Client: Which surface of the target does this antibody cover?

Consultant: It covers a patch of helices and loops on the ribonuclease VapC41 from Planctomycetia, where hydrophobic side chains lie among charged ones. Every structure and change in binding we discuss comes from computation, not measurement.

Client: Here are the starting sequences.

Target: MHLPYVNLWLALIFDTHFHHSSAKEWFDNVAAGTCNFCRMTQQGFFRLVTNPSVLNDETLTLREAWDTWDRMLSDPRIGFVGEPENIESQWRNFTERDSFSNKVWSDAYLAALAKAADMELVTFDRSFAQYEGLNCNILS

Antibody Fv: VH: DVQLQESGPGLVKPSQSLSLTCTVTGYSITDAGLLNWIRQFPGNELEWMGYIHSSGSTDYNPSLKSRISITRDTSKNQFFLQLNPVTTEDTATYYCARNPLGGRGFRYWGQGTLVTVSA VL: DIKMTQSPSLMSASPGEKVTMTCSASSSPLFLYWYQQKPRSSPKPWIYLASNLASGVPARFSGSGSGTSYSLTISSMEAEDAATYYCQQRSFFSYTFGAGTKLEIK

Here is the predicted structure of the unmutated complex.
Amino acid sequence: MHLPYVNLWLALIFDTHFHHSSAKEWFDNVAAGTCNFCRMTQQGFFRLVTNPSVLNDETLTLREAWDTWDRMLSDPRIGFVGEPENIESQWRNFTERDSFSNKVWSDAYLAALAKAADMELVTFDRSFAQYEGLNCNILS
Amino acid sequence: DVQLQESGPGLVKPSQSLSLTCTVTGYSITDAGLLNWIRQFPGNELEWMGYIHSSGSTDYNPSLKSRISITRDTSKNQFFLQLNPVTTEDTATYYCARNPLGGRGFRYWGQGTLVTVSA
Amino acid sequence: DIKMTQSPSLMSASPGEKVTMTCSASSSPLFLYWYQQKPRSSPKPWIYLASNLASGVPARFSGSGSGTSYSLTISSMEAEDAATYYCQQRSFFSYTFGAGTKLEIK
């Protein structure tokens, strides 16, 4: 069971993306029903694909973002996972430390979701290696 | 304006190698995008053959993977198709095409060059 | 691999007629495009993301559809619209064209 971070979903969708080849190679080997969005990655995906500062001329309208979503979910490999009931304990484990950060909360939440749901987090972002005990696959 | 122009021999013998050049003007081939080869058979069917990404990575149509190579020379702003070996079934008009953005499809096309494979 | 089926393979229309052609996919593609090709010319971008007109395409053209079923419509046929129209899909793994619809002027 896999939980891709938003940057992997963008790399899959946009074939001009720098990491497209890496994302495609990984996704080629994914079994049916094992590659999941959650609400947070869905929301993150929508925010990025409709942001002209991120996608410039590739920017989608709100309607196009929903159309793309529907097309993605029609692939039998892609599913959706809800929030586990015990997520707060995992989220606390990943963030209960003596440091200052206002930017860690969303990434740690996703890591906690992956951990609590016993899923592999898949990303290009090396910062996810900081989460001890997380089953994480960092692509390059 | 972005322009792509195919060049190479119009006649190739079976079992030999087909080599084509796409010369690009108005755009640096190291800028973001995909540089594609697409062919059109005499029956008008279109087939995507493969691309070279701005990063230098390649991807090929599985039906051609054992015979195709796409490369580039960034100093000449050119990219190349090699198909080896060829058969008469490889007779087609060959296009180079650029996809600068993934959501816009094959936006810029060359004029095409006919390659006939015959003894 | 997603198979694209265009219908009809050949059609004709009088000036002013509404024209509709279809493109169906064996499974839902991520993106759907249309190209116009005239004799001795390369294909031209015509519609991208199923419904957006490429630069320079007359407003009488429209695209629609979702899932596995798509269409290209000309609200009022003009002689310059006689051409072959190809749909093309992009999925995670493949780029596949339909066989084309040849549109002739009566």

Consultant: Numbering is sequential along each chain. Antibody residues carry VH or VL, and all others are the target's. Each mutant is built on the template, the best design so far, and compared with it.

Client: What happens with VL Phe31 to Leu and VL Phe93 to Tyr?

Consultant: The predicted effect is strongly negative. In the template, VL Phe31 rests against Ile13, and VL Phe93 against Asp28 and Arg77. The mutant has no reliable pose, so neither mutation can be singled out.

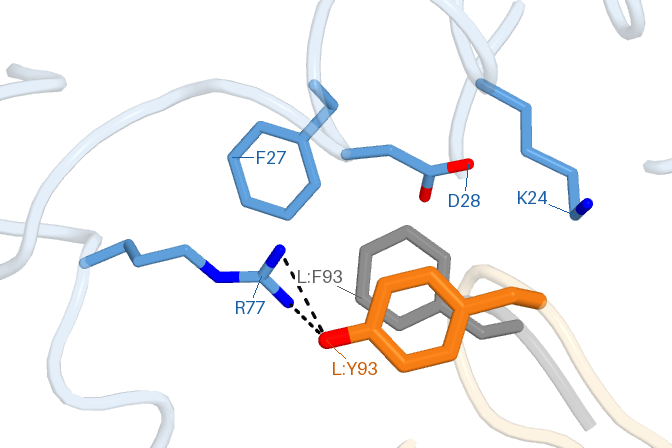
VL Phe93 to Tyr near Asp28 and Arg77, with the old side chain gray, the new one orange and target residues blue. Dashes in these pictures mark polar contacts in a single prediction; only those that persist from model to model count as bonds in the text.

Client: And VL Phe92 to Leu with VL Phe93 to Gln?

Consultant: The modelled interaction is about unchanged, so the template stays. VL Leu92 keeps the hydrophobic contacts with Leu12, Ile13 and Phe27, though it loses Asp75 and Ile78. VL Gln93 only grazes Lys24 and Arg77. Neither ring seems essential.

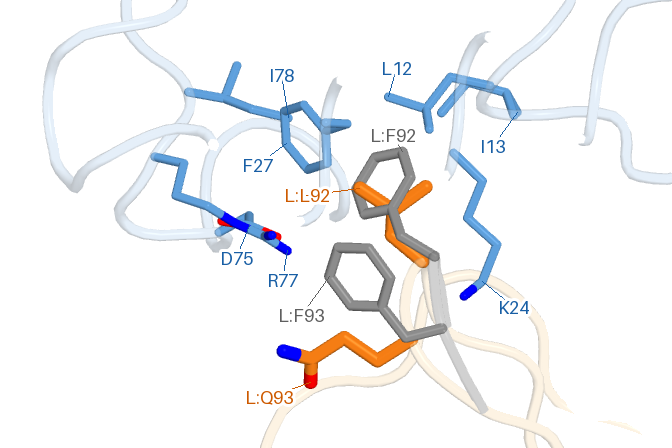
VL Phe92 to Leu and VL Phe93 to Gln, with Leu12, Ile13, Phe27 and Arg77.

Client: What about VH Pro100 to Gly?

Consultant: The predicted effect is neutral. Either residue just brushes Thr16. Hydrogen bonds to Asp15 and Glu58 appear elsewhere while those to Thr16, Asp57 and Arg71 vanish, perhaps an even trade.

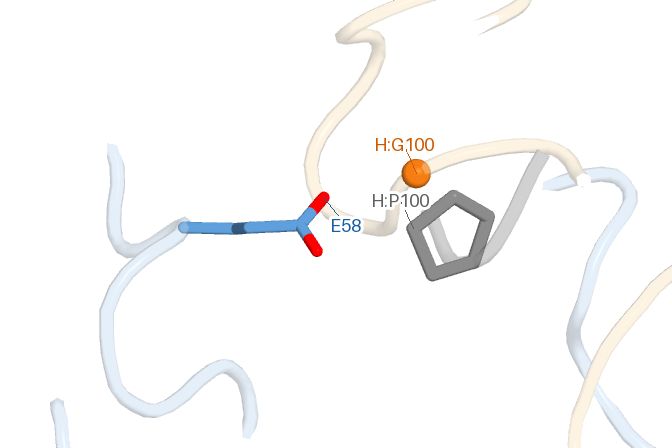
VH Pro100 to Gly near Glu58, with the old binder laid onto the new pose.

Client: How do VH Gly33 to Pro, VH Leu34 to Ile and VL Arg90 to Lys fare?

Consultant: The modelled interaction gets weaker, although both new VH residues lean on Thr16. VL Arg90 hydrogen-bonds to the backbone of Leu12 and Ile13, whereas lysine, lacking arginine's forked tip, reaches only Ile13. That may contribute, as may the lost bond between VH Gly102 and Thr16.

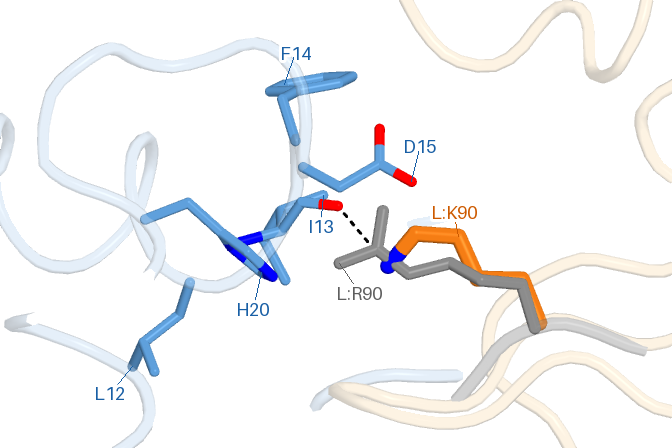
VL Arg90 to Lys beside Leu12, Ile13 and Asp15.

Client: What of VH Tyr51 to Ile with VL Phe92 to Tyr?

Consultant: The predicted effect is sharply negative, and no dependable pose emerges. VH Tyr51 only skims His20 and Ser21, while VL Phe92 nestles among Leu12, Ile13, Phe27 and Ile78. A hydroxyl may suit that greasy site poorly, but either mutation could be responsible.

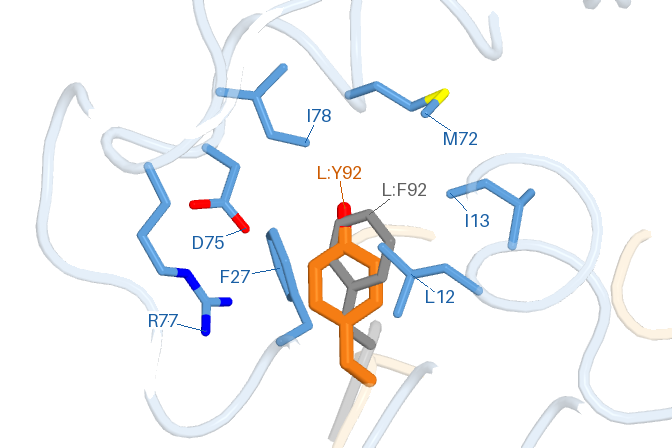
VL Phe92 to Tyr among Leu12, Ile13, Phe27 and Ile78.

Client: And VH His53 to Met with VL Leu32 to Glu?

Consultant: Here the modelled interaction weakens, and the pose is uncertain. VH His53 lies against Phe18 and hydrogen-bonds to the backbone of Thr16 and His17, bonds that methionine's side chain is unlikely to replace. VL Leu32 hardly meets Arg71, but its new charge could also matter.

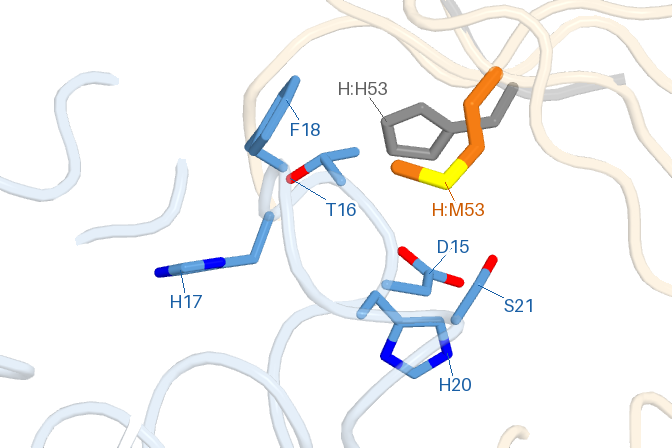
VH His53 to Met near Thr16, His17 and Phe18.

Client: What do VH Gly102 to Tyr, VL Ser51 to His and VL Phe93 to Ser do?

Consultant: Their predicted effect is positive, and all three enter the template. VH Tyr102 keeps glycine's backbone bond to Thr16 and lays its ring against Leu55 and Glu58. VL His51 newly grazes Asp67, and VL Ser93 gives up Asp28 and Arg77, just brushing Lys24. The added ring is a plausible cause, though it is not isolated.

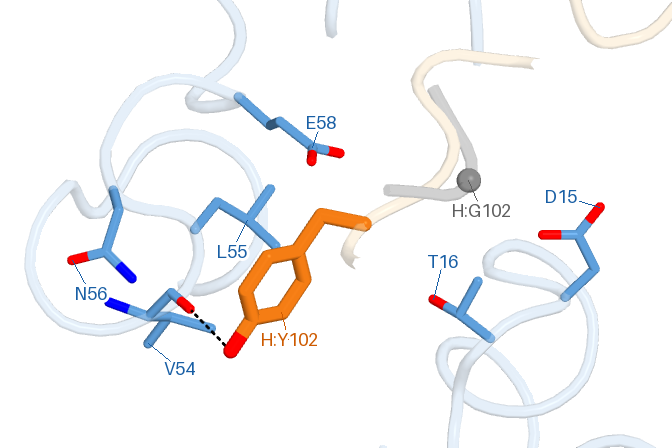
VH Gly102 to Tyr with Thr16, Leu55 and Glu58.

Client: How about VH Pro100 to Tyr, VL Leu30 to Asp and VL Tyr48 to Arg?

Consultant: The modelled interaction gets much weaker, with no trustworthy pose. VH Pro100 and the framework residue VL Tyr48 have little or no target contact, but VL Leu30 sits against Ile13, Arg71 and Met72. Putting a charge into that largely hydrophobic contact is one possible cause.

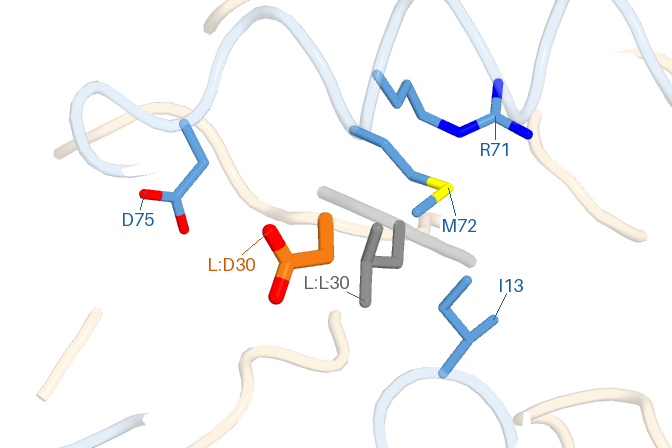
VL Leu30 to Asp near Ile13, Arg71 and Met72.

Client: And VH Tyr51 to Leu with VL Leu30 to Gly?

Consultant: A large negative effect is predicted, and the pose is unresolved. Glycine has no side chain to cover Ile13 and Met72. VH Tyr51 only skims His20, yet both mutants replacing it fare badly, so it may have a structural role.

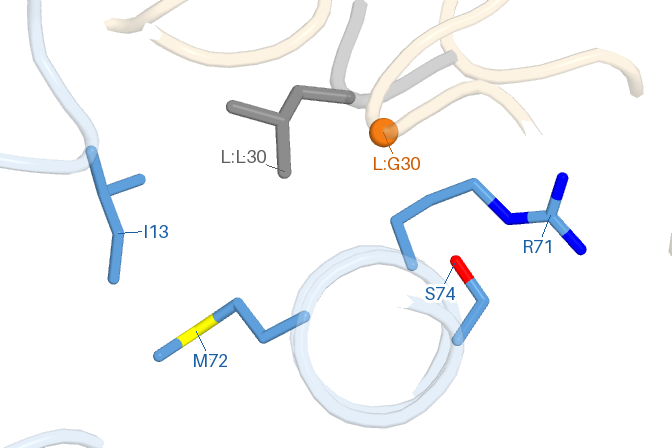
VL Leu30 to Gly near Ile13, Arg71 and Met72.

Client: What follows from VH Gly33 to Glu and VL Asn52 to Phe?

Consultant: The modelled interaction gets weaker. VL Phe52 still touches Glu64 but cannot make asparagine's hydrogen bond, which may leave that carboxylate less well satisfied. VH Glu33 loses glycine's faint contact with Thr16 and finds no steady partner.

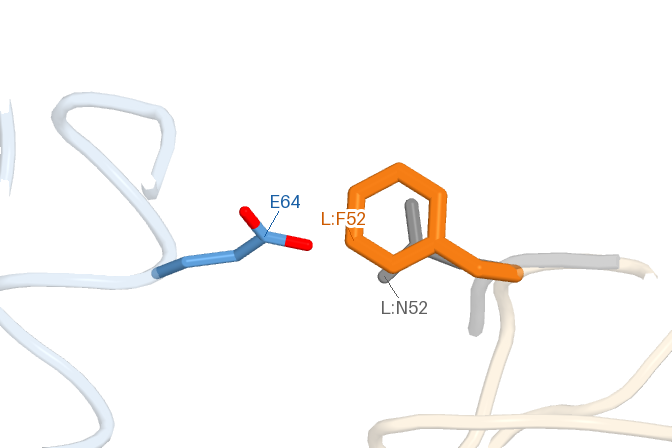
VL Asn52 to Phe beside Glu64.

Client: What about VL Leu30 to Val alone?

Consultant: The predicted effect is strongly negative. Leucine reaches Ile13 and Met72, and its backbone bonds to Arg71, whereas valine merely grazes Arg71. VL Tyr70 also loses its hold on Arg71. Hydrophobicity alone is apparently not enough, and leucine's length and shape seem to matter.

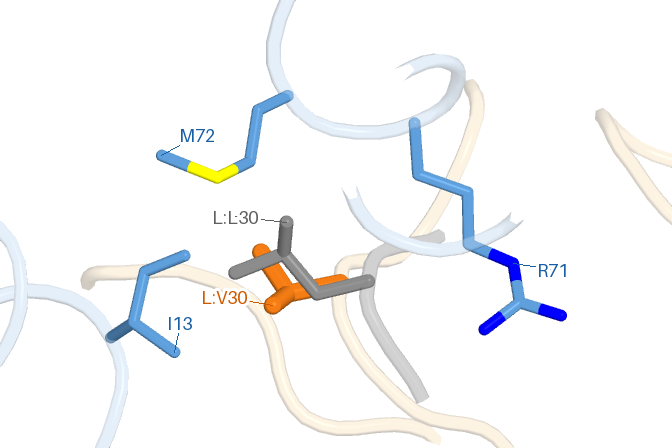
VL Leu30 to Val with Ile13, Arg71 and Met72.

Client: And VH Asn99 to Leu with VH Arg104 to Val?

Consultant: The modelled interaction weakens. VH Leu99 skims Asp15 and Thr16 as asparagine does, but VH Val104 drops arginine's salt bridge and hydrogen bond to Asp57 and its contact with Glu58. Removing a positive charge beside this acidic loop probably hurts, and VL Leu30 also slips off Arg71 and Met72.

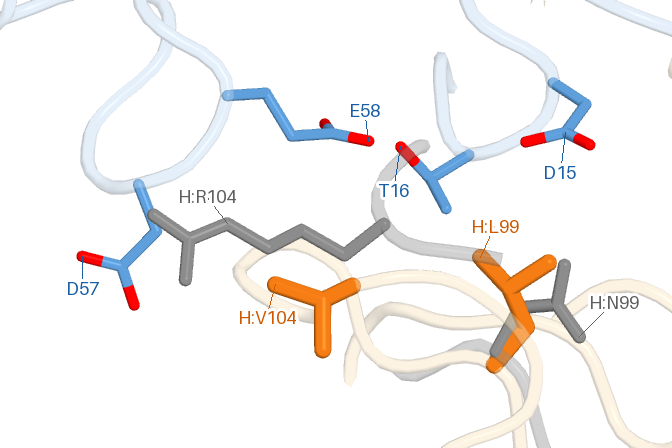
VH Arg104 to Val and VH Asn99 to Leu, with Asp15, Thr16, Asp57 and Glu58.

Client: What does VH Gly103 to Leu do?

Consultant: Its predicted effect is strongly positive, and it joins the template. The backbone bond to Glu58 remains, while the new side chain settles against Phe14 and Leu60. It presumably buries hydrophobic surface that glycine leaves uncovered, and as the only mutation it earns the credit.

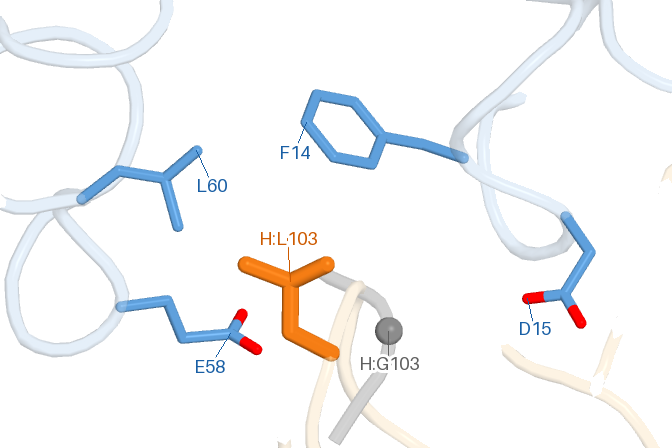
VH Gly103 to Leu with Phe14, Glu58 and Leu60.

Client: How about VL Leu32 to Phe and VL Asn52 to Arg?

Consultant: The modelled interaction gets stronger, so both are carried forward. VL Arg52 replaces the hydrogen bond to Glu64 with a salt bridge and also bonds to the Thr59 backbone. VL Phe32 loses leucine's slight touch on Arg71 and has no steady target contact. Charge pairing is the likelier explanation, though an indirect effect of the ring remains possible.

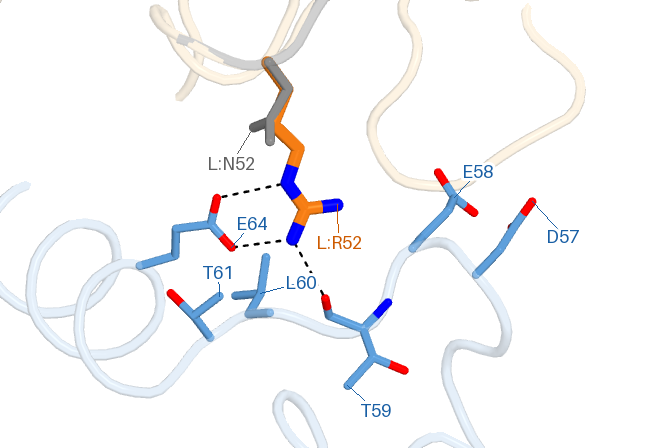
VL Asn52 to Arg with Thr59 and Glu64.

Client: And VH Leu101 to Ser, VH Leu103 to Phe and VL His51 to Met?

Consultant: The predicted effect is roughly nil, and the template stands. VH Ser101 keeps the backbone bond to Thr16 but leaves Glu58. VH Phe103 still covers Phe14 and Leu60 and adds Leu55. VL Met51 loses the hydrogen bond that histidine makes to Glu64 in this template. Gains and losses may cancel.

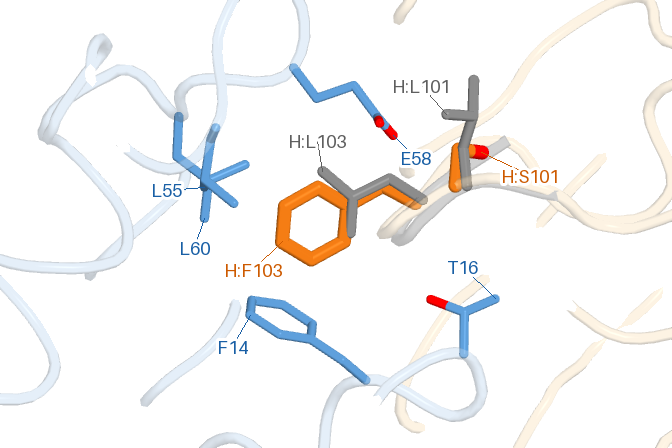
VH Leu103 to Phe and VH Leu101 to Ser, with Phe14, Thr16, Leu55 and Leu60.

Client: What about VH Leu101 to Phe with VL Pro29 to Gly?

Consultant: The modelled interaction holds about level. VH Phe101 meets Thr16 and Glu58 as leucine does, and VL Gly29 keeps the backbone bond to Arg71. Both hydrogen bonds use the main chain, which may explain the tolerance.

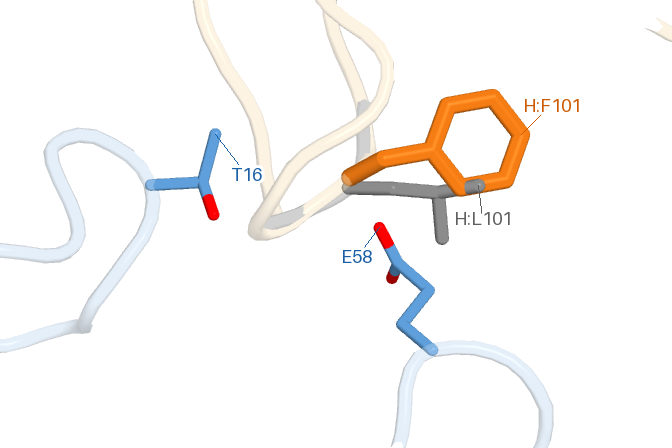
VH Leu101 to Phe near Thr16 and Glu58.

Client: And VH Leu101 to Ile, VH Tyr102 to Glu and VH Leu103 to Phe?

Consultant: The predicted effect is negative. In this template VH Tyr102 lies against Phe14, His17 and Leu55. Glutamate keeps Phe14 and bonds to Thr16, but loses His17 and Leu55 and brings its charge close to Asp15, so repulsion is plausible. VH Ile101 also loses its backbone bond to Thr16, while VH Phe103 retains leucine's contacts.

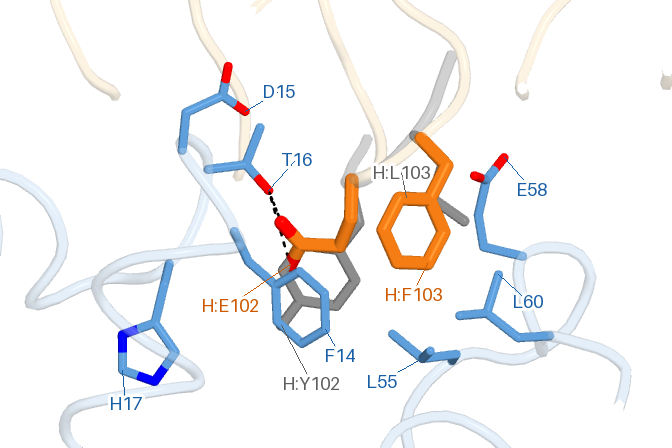
VH Tyr102 to Glu and VH Leu103 to Phe, with Phe14, Asp15, His17 and Leu55.

Client: Which design is best overall?

Consultant: The one carrying VH Tyr102 and VH Leu103 with VL Phe32, VL His51, VL Arg52 and VL Ser93. Its predicted interaction is much stronger than the starting antibody's, and its modelled interface is confident.

Final design: VH: DVQLQESGPGLVKPSQSLSLTCTVTGYSITDAGLLNWIRQFPGNELEWMGYIHSSGSTDYNPSLKSRISITRDTSKNQFFLQLNPVTTEDTATYYCARNPLYLRGFRYWGQGTLVTVSA VL: DIKMTQSPSLMSASPGEKVTMTCSASSSPLFFYWYQQKPRSSPKPWIYLAHRLASGVPARFSGSGSGTSYSLTISSMEAEDAATYYCQQRSFSSYTFGAGTKLEIK

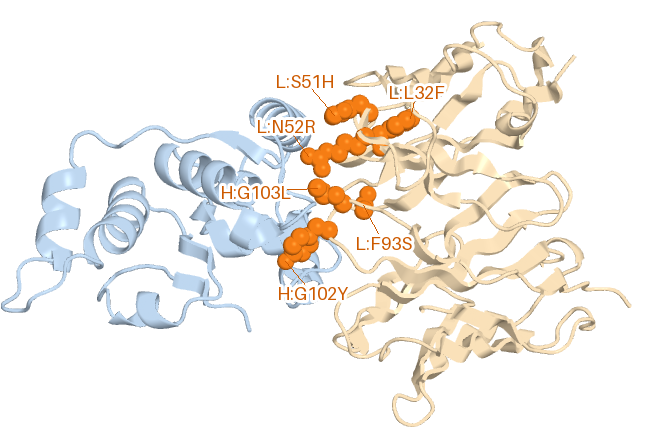
The whole final complex, with the target pale blue, the binder pale orange and side chains that differ from the start as orange spheres.

Client: So what does this target want from a binder?

Consultant: The predictions favor well-fitted hydrophobic side chains flanked by polar partners. The clearest cases are VH Leu103 on Phe14 and Leu60, and VL Leu30 on Ile13 and Met72. Evidence from combined mutations adds an aromatic at VH 102 by Leu55, and phenylalanine or leucine at VL 92 against Leu12 and Phe27. It also supports arginines at VL 52 and VH 104, facing Glu64 and Asp57, and hydrogen bonds to the target's backbone from VL Arg90 and VH His53. VL 93 and VH 101 appear more forgiving.

The predictions argue against shortening VL Leu30 or leaving VH 103 as glycine. More tentatively, they discourage replacing VH Tyr51, adding a hydroxyl at VL 92, placing an acid near Asp15, or removing the polar partners of Asp57 and Glu64.